The target is a bacterial protein of the TIGR00153 family, and the binder is a nanobody (VHH).

Target sequence: MLKKSFFGGKIEQEVIEKMKRHIEFLCSAFETFKTAMVNQDKELMSSVSDLEREGDIVRREIASSIYEGAFLPFLRPNICKFVEIVDDAFDVVEDAALEYTDVELDDKIKDDCAKIADMNLKMCEMLLIAFESLLSGEDLREKTLAIRIYEKKIDEIKFDLIKKLRAKEVKRFWEGKILSDFIFYLTNISDLIEDASDYLQIINVSLR

Starting nanobody: EVQLVESGGGLVQAGGSLRLSCVASGITIGDDLMAWYRQPPGNERDWVATILGDDLFYADSVKGRFTVSRDNAKNTLYLQMNSLEPEDTATYYCWDFENMIWGQGTLVTVSS

The two are predicted to dock like this:
Amino acid sequence: MLKKSFFGGKIEQEVIEKMKRHIEFLCSAFETFKTAMVNQDKELMSSVSDLEREGDIVRREIASSIYEGAFLPFLRPNICKFVEIVDDAFDVVEDAALEYTDVELDDKIKDDCAKIADMNLKMCEMLLIAFESLLSGEDLREKTLAIRIYEKKIDEIKFDLIKKLRAKEVKRFWEGKILSDFIFYLTNISDLIEDASDYLQIINVSLR
Amino acid sequence: EVQLVESGGGLVQAGGSLRLSCVASGITIGDDLMAWYRQPPGNERDWVATILGDDLFYADSVKGRFTVSRDNAKNTLYLQMNSLEPEDTATYYCWDFENMIWGQGTLVTVSS
């Protein structure tokens, strides 16, 4: 494997460390979200926005370094897209966190949401492992497969949640809207993580 | 300390069957995302099968011949390998995605 030669420059190594940190902040945001939801801790949930802001700072530093010439031109579009998708996942988990403060979850919906939050965290942790595998030249296929398996399981839970929502009587429109938006944000994080893992595979193939 | 220990490998004739075991200690495997991999002699490690809760996934080369299962009472992951072919010759590894731990592997040799 010649992947280290494509990432071996000093500026590339600095950007790679920032990319790793960016994913680590995302994992921290998902862990915070999960813990806050399980403990019904609205103050802890509000700290998700602090982690989103930290992620945005790192994203801007990465973009600046690519603008200054990091990586070979054929790698830049897919690296930029990967970073953009990770940043989108920050935005969606923050939106879920903000809706959480106004949402009321019955016990059955709450349990399904906790499972999804846990799997979102596990998917993010696997994304970090997949990123490290790309850098070391290890096979990505098992890691991206694991991400797709989690996403499929989340989609199954989402289908059941939608059935529960459609059967639910709500007395106020905005109560239903807030609940629906929360479920949408929470259940769509996995699509973004899966998309990010697909871009790691695209980068990996282009390094052959 | 968390460990995965594979066993059940050996020499078998083509068309035969083997059952591999992966015993976990230091954790409860429960619903963990776990997998079997294999490394043929002189080649890279290849994915074989994955289990998440009740969901089972297989590589195309083993689908219909291999079955992954787990027994939570014994804290053990299994790989039932039927209709073995010489191309299945490899060291088989167990992997736990949640704890990021490999076992040491068990050698399977399929003779023609």

The site is helical. On the target, M126, I129, L145, A146, I149 and Y150 offer hydrophobic surface, among the charged K122, R141, E142, K143, K152, K153 and E156. Numbering runs sequentially along each chain and follows no antibody scheme. All structures and outcomes here are computed rather than measured, with each effect drawn from comparing predicted interfaces.

## Trial 1: position 100

Problem: The starting nanobody has no reliably predicted pose, so M100 in its CDR3 has no known partners. Does M100→Q bring a gain, a loss or no change in predicted binding?

Solution: A large gain. The nanobody now docks, with its Q100 against the target's M126 and I129. Glutamine may suit the edge of a hydrophobic patch, where its stem can pack while its amide stays in water. The swap is kept.

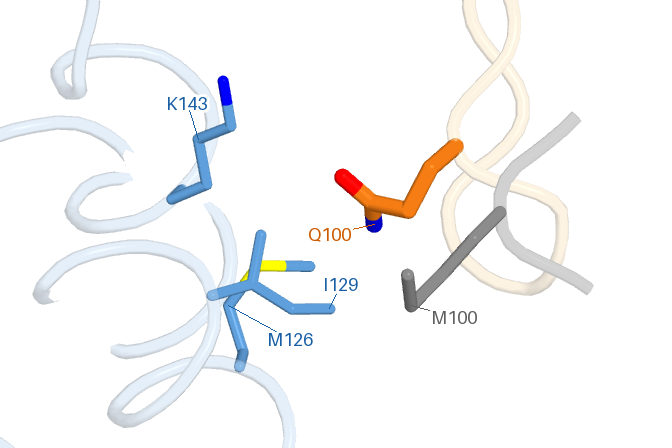
M100→Q near the target's M126, I129 and K143, with the old side chain gray, the new one orange and target residues blue. Dashes in these pictures mark polar contacts in a single prediction; a bond that most other predictions lack is treated as absent in the text.

## Trial 2: position 57

Problem: The binder's F57, in CDR2, rests on the target's I149 and K152. What impact does F57→Y have on predicted binding strength?

Solution: It increases. Tyrosine touches the same residues, so the contacts do not explain the gain, though a hydroxyl may be more comfortable among the nearby charges. The swap is carried forward.

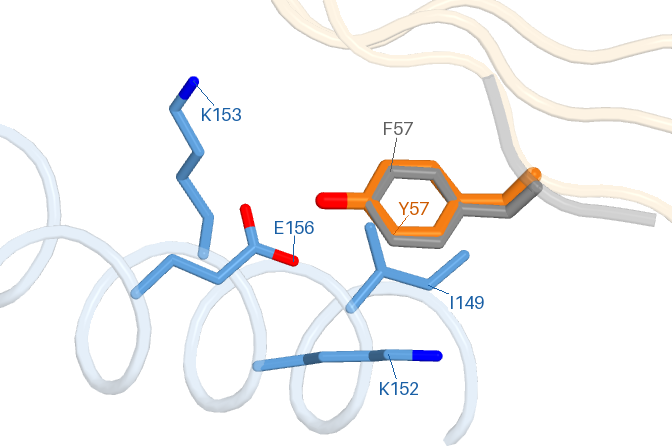
F57→Y with the target's I149, K152, K153 and E156.

## Trial 3: positions 33 and 56

Problem: The binder's L33, in CDR1, lies against the target's A146, I149 and Y150, while its L56, in CDR2, makes no lasting contact. How does L33→Y/L56→G look for predicted binding?

Solution: Promising: it improves. Y33 keeps leucine's partners, and G56 stays clear of the target. The binder's W47 now reaches the target's I149 and its Y57 hydrogen-bonds to E156, although its D55 stops packing on K153. A broader ring may fill the patch better, or glycine may let CDR2 settle; the credit cannot be divided. Both swaps join the best design so far.

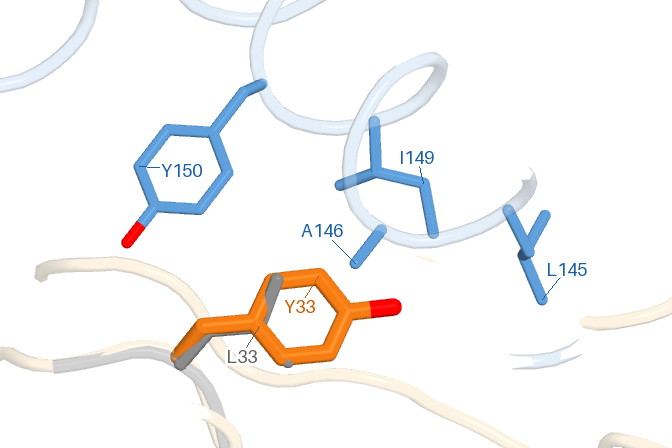
L33→Y with the target's L145, A146, I149 and Y150.

## Trial 4: position 97

Problem: The binder's F97, in CDR3, touches the target's K122, M126, A146 and Y150. How does predicted affinity change with F97→L?

Solution: It holds roughly steady. Leucine retains only M126 and A146, and the binder's Q100 slips off M126. The ring's extra reach apparently adds little. The swap is not adopted.

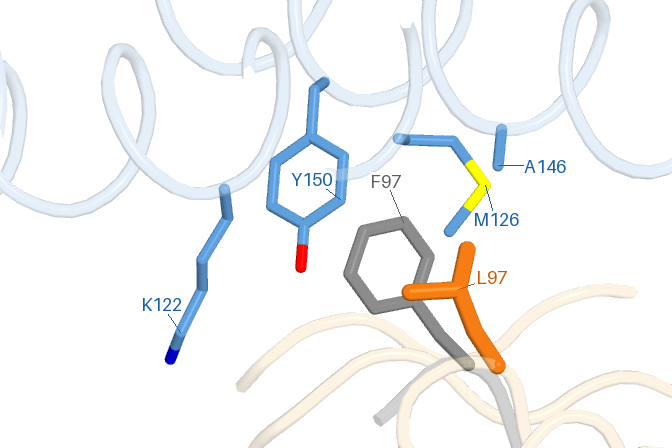
F97→L with the target's K122, M126, A146 and Y150.

## Trial 5: positions 33 and 57

Problem: The binder's Y33 sits on the target's A146, I149 and Y150; its Y57 meets I149 and K152 and hydrogen-bonds to E156. What happens to predicted binding with Y33→W/Y57→F?

Solution: It gets much weaker, and no dependable pose remains. Tryptophan may be too bulky, and phenylalanine cannot make the hydrogen bond, but neither swap can be blamed alone. Both are dropped.

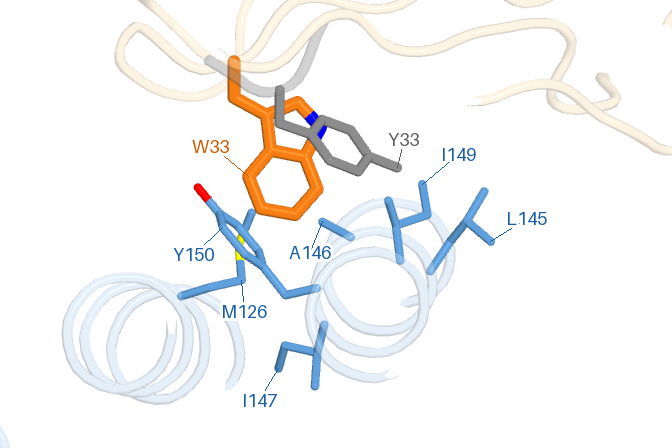
Y33→W with the target's M126, L145, A146, I147, I149 and Y150.

## Trial 6: position 33

Problem: The binder's Y33 covers the target's A146, I149 and Y150. Is Y33→R a predicted gain, loss or no change?

Solution: A large loss, leaving the nanobody without a credible pose. Burying a charge against this hydrophobic surface is probably too costly. Tyrosine stays.

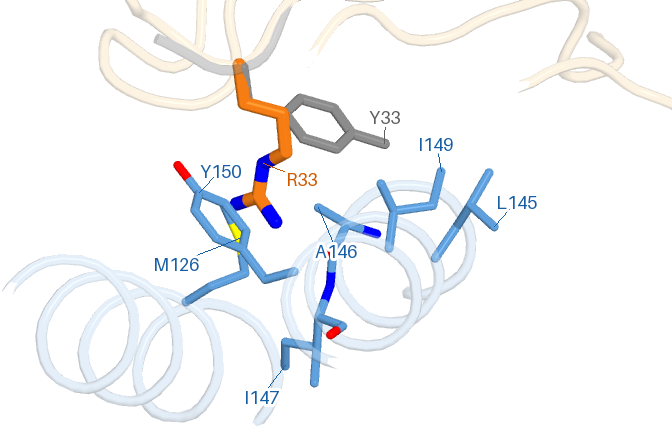
Y33→R laid onto the earlier design's pose, with the target's M126, L145, A146, I147, I149 and Y150.

## Trial 7: positions 33 and 100

Problem: The binder's Y33 contacts the target's A146, I149 and Y150, and its Q100 contacts M126 and I129. How does Y33→M/Q100→Y affect predicted binding strength?

Solution: It decreases. Both new residues keep the old partners, but the binder's W47 leaves the target's I149 and its Y57 loses the bond to E156. The binder's E98 also replaces its D32 in a salt bridge with the target's K122. Either swap might be shifting the fit, and neither is kept.

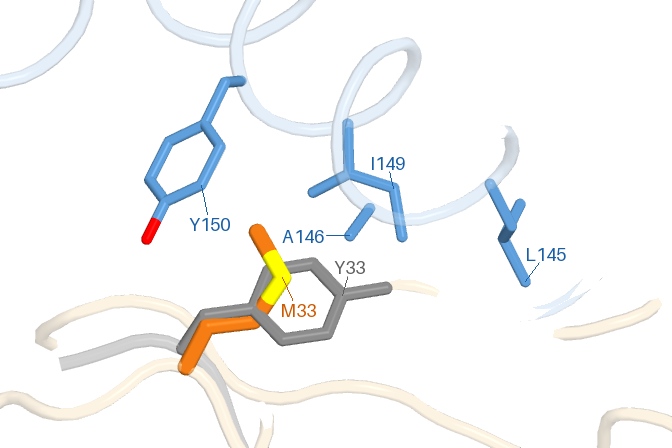
Y33→M with the target's L145, A146, I149 and Y150.

## Trial 8: positions 33 and 57

Problem: The binder's Y33 packs against the target's A146, I149 and Y150, while its Y57 lies on I149 and K152 and bonds to E156. What is the predicted outlook for Y33→L/Y57→F?

Solution: Poor; binding deteriorates. Both positions keep their packing partners, but the hydrogen bond goes, and the binder's Q100 leaves the target's M126. These are the starting residues, so the result suggests that G56 cannot stand in for the pair of tyrosines. Both tyrosines remain.

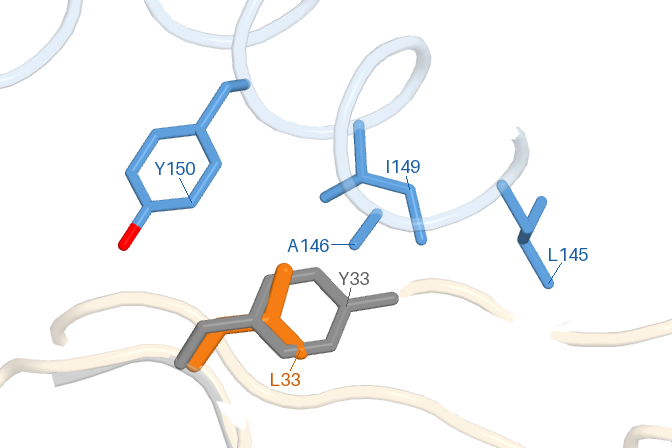
Y33→L with the target's L145, A146, I149 and Y150.

## Trial 9: position 50

Problem: The binder's T50, in CDR2, touches the target's I149. What change in predicted affinity follows T50→G?

Solution: Essentially none. Glycine gives up that contact, while the binder's D32 packs against the target's K122 and the backbone of its Y33 hydrogen-bonds to Y150. These additions may compensate, or threonine may contribute little where other side chains already surround I149. The best design so far stands.

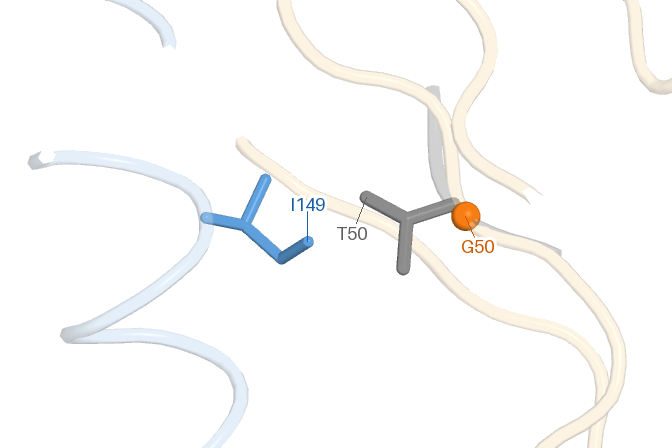
T50→G with the target's I149.

## Trial 10: positions 57 and 95

Problem: The binder's Y57 meets the target's I149 and K152 and bonds to E156; its W95, in CDR3, rests on E142 and A146. What happens to predicted binding if we go with Y57→F/W95→K?

Solution: It gets weaker. F57 keeps the packing but lacks the hydrogen bond. K95 forms a salt bridge with the target's E142, yet leaves A146 and sits near the like-charged K143. The binder's F97 loses the target's K122 and Y150, and its E98 takes over D32's salt bridge. The new charge pair apparently cannot offset the combined losses, and both swaps are discarded.

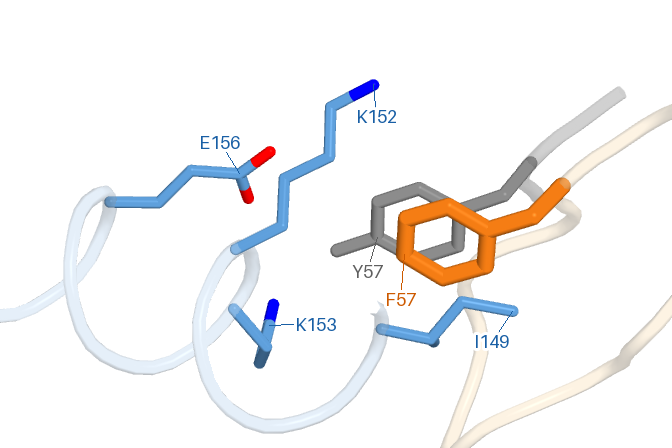
Y57→F with the target's I149, K152, K153 and E156.

## Trial 11: position 57

Problem: The binder's Y57 lays its ring on the target's I149 and K152 and hydrogen-bonds to E156. Gain, loss or no change in predicted binding from Y57→N?

Solution: Loss. Asparagine still touches I149, but bonds to K152 instead of E156. The binder's W47 and T50 come off the target's I149, and its Q100 off M126. A short polar side chain probably cannot replace the ring's packing. Y57 is retained.

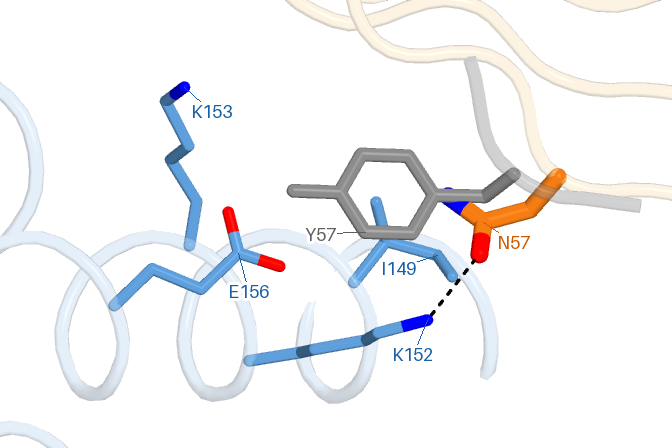
Y57→N with the target's I149, K152, K153 and E156.

## Trial 12: position 33

Problem: The binder's Y33 spans the target's A146, I149 and Y150. What does Y33→V do to predicted binding strength?

Solution: It decreases. Valine reaches only Y150, and the binder's W47 loses the target's I149, although its D32 gains packing against K122. Valine is hydrophobic but probably too short to cover the patch. The swap is set aside.

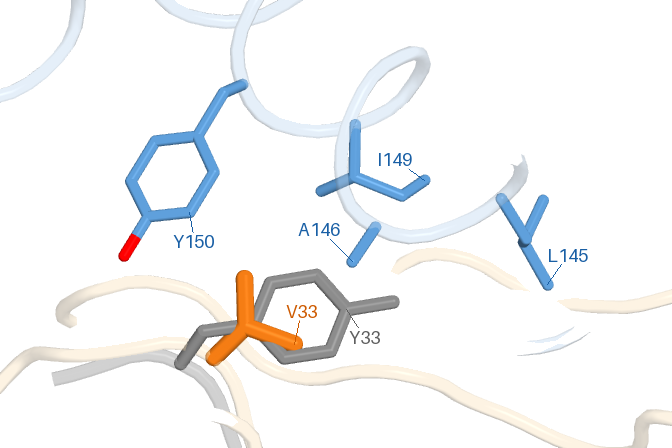
Y33→V with the target's L145, A146, I149 and Y150.

## Trial 13: position 97

Problem: The binder's F97 lies among the target's K122, M126, A146 and Y150. How does F97→T look for predicted binding?

Solution: Unremarkable, with binding about the same. Threonine touches only M126, which the binder's Q100 no longer reaches. The binder's D32 now packs against the target's K122 and hydrogen-bonds to Y150, perhaps making up for the ring. As with leucine, a smaller residue seems tolerable, but F97 stays.

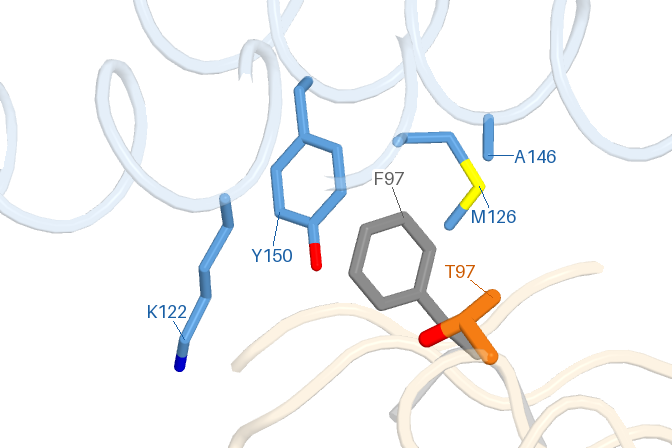
F97→T with the target's K122, M126, A146 and Y150.

## Trial 14: position 57

Problem: The binder's Y57 packs against the target's I149 and K152 and bonds to E156. Which way does predicted affinity move with Y57→Q?

Solution: It falls sharply. Glutamine touches I149 and K152, but its hydrogen bond goes to K152 rather than E156. The binder's W47 leaves the target's I149, and its Q100 leaves M126. An amide again seems a poor substitute for tyrosine, though the contacts do not explain why this one fares worse than asparagine. It is not kept.

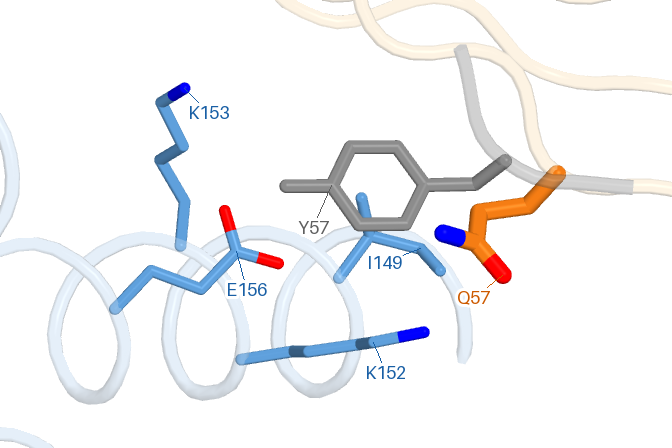
Y57→Q with the target's I149, K152, K153 and E156.

## Trial 15: positions 57 and 97

Problem: The binder's Y57 engages the target's I149, K152 and E156, and its F97 touches K122, M126, A146 and Y150. What becomes of predicted binding with Y57→S/F97→W?

Solution: It gets far weaker. S57 only grazes I149, W97 keeps just M126, and the binder's Q100 loses M126. Serine is probably too small, in line with the other losses at 57, but tryptophan may also fit badly. Neither swap goes forward.

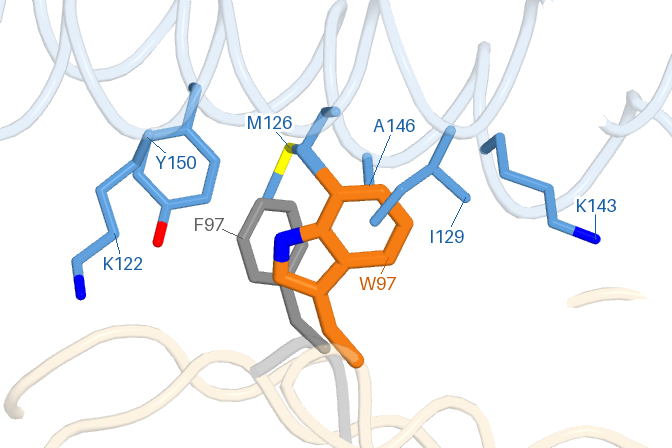
F97→W with the target's K122, M126, I129, K143, A146 and Y150.

## Trial 16: positions 33 and 100

Problem: The binder's Y33 rests on the target's A146, I149 and Y150, and its Q100 on M126 and I129. Is Y33→L/Q100→M predicted to be a gain, a loss or no change?

Solution: A large loss. L33 misses I149, and M100 merely brushes I129 and K143. The binder's F97 replaces its W95 against the target's E142, its E98 replaces D32 at K122, and its Y57 loses the bond to E156. The whole interface seems to shift. This fits glutamine's advantage in trial 1, though leucine may share the blame. Both swaps are dropped.

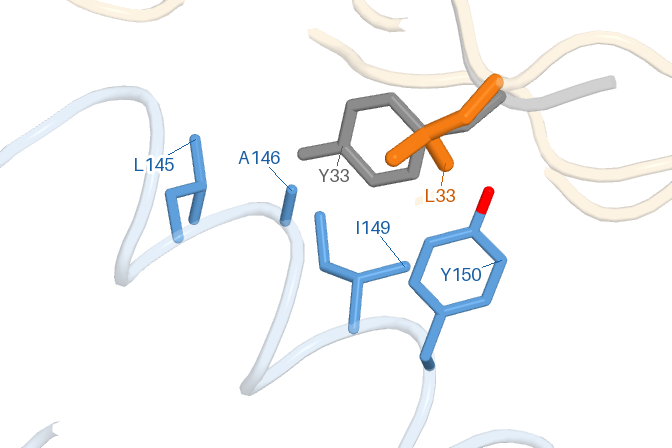
Y33→L with the target's L145, A146, I149 and Y150.

## Trial 17: positions 95 and 100

Problem: The binder's W95 contacts the target's E142 and A146, and its Q100 contacts M126 and I129. What is the impact of W95→H/Q100→V on predicted binding strength?

Solution: It decreases greatly. H95 scarcely reaches E142, and V100 has no stable partner. The binder's F97 trades the target's K122 and Y150 for E142. Both replacements are smaller and may leave CDR3 poorly seated, but their effects cannot be separated. Neither is adopted.

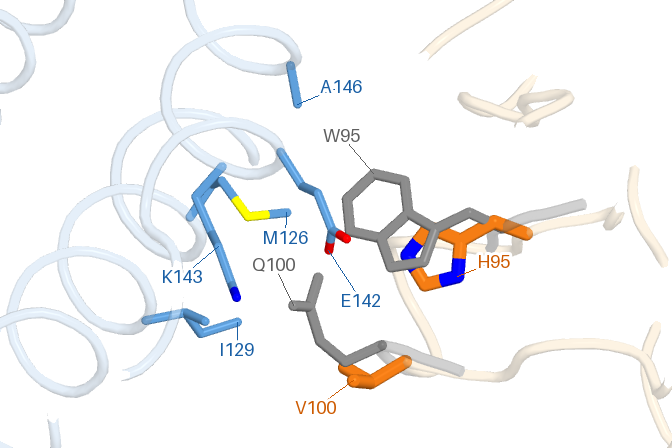
W95→H/Q100→V with the target's M126, I129, E142, K143 and A146.

## Trial 18: position 33

Problem: The binder's Y33 lies across the target's A146, I149 and Y150. How does Y33→H look for predicted binding?

Solution: Very poor; it deteriorates sharply. Histidine keeps the same partners, while the binder's E98 displaces its D32 at the target's K122 and its Q100 leaves M126. The contacts do not fully explain so large a fall, but a smaller, more polar ring may suit this hydrophobic patch badly. Y33 stays.

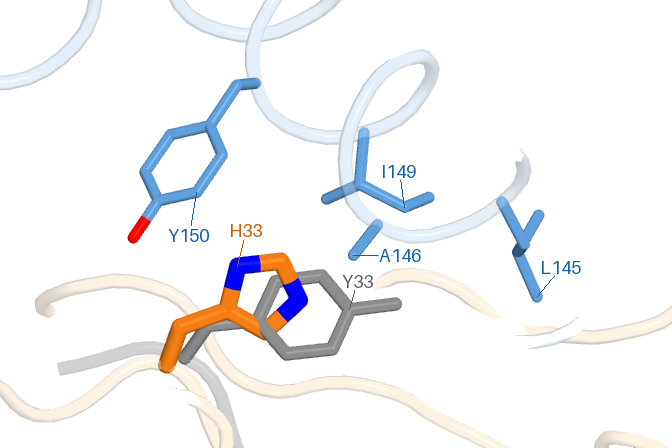
Y33→H with the target's L145, A146, I149 and Y150.

## The resulting design

The best design overall comes from trial 3 and carries L33→Y/L56→G/F57→Y/M100→Q. It has a confidently modelled interface and is predicted to bind far better than the start.

Final sequence: EVQLVESGGGLVQAGGSLRLSCVASGITIGDDYMAWYRQPPGNERDWVATILGDDGYYADSVKGRFTVSRDNAKNTLYLQMNSLEPEDTATYYCWDFENQIWGQGTLVTVSS

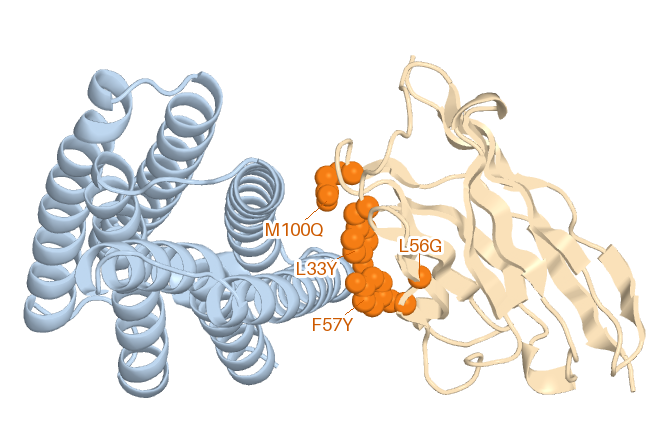
The whole final complex, with the target pale blue, the binder pale orange and the side chains that differ from the start as orange spheres.

## What this target wants

The predictions favor broad, uncharged coverage of the target's A146, I149 and Y150, best supplied by tyrosine at binder position 33. They favor another tyrosine at 57, whose ring lies on the target's I149 and K152 while its hydroxyl reaches E156. Glutamine is preferred at binder position 100, against the target's M126 and I129. Tryptophan at 95, on the target's E142 and A146, looks worth keeping, though it is only ever replaced alongside another swap. Binder positions 50 and 97 are more forgiving, accepting smaller side chains with little predicted change.

Other modelled contacts are not tested directly. The binder's W47 and L52 add packing around the target's I149, and its Y37 and W102 meet E142. Its D32, E44 and D55 form salt bridges with the target's K122, R141 and K153, respectively.

The predictions argue against arginine, histidine or valine at binder position 33, amides at 57 and methionine at 100. They also disfavor giving up broad packing for a new polar contact: wherever position 57 or 95 makes that trade, predicted binding falls.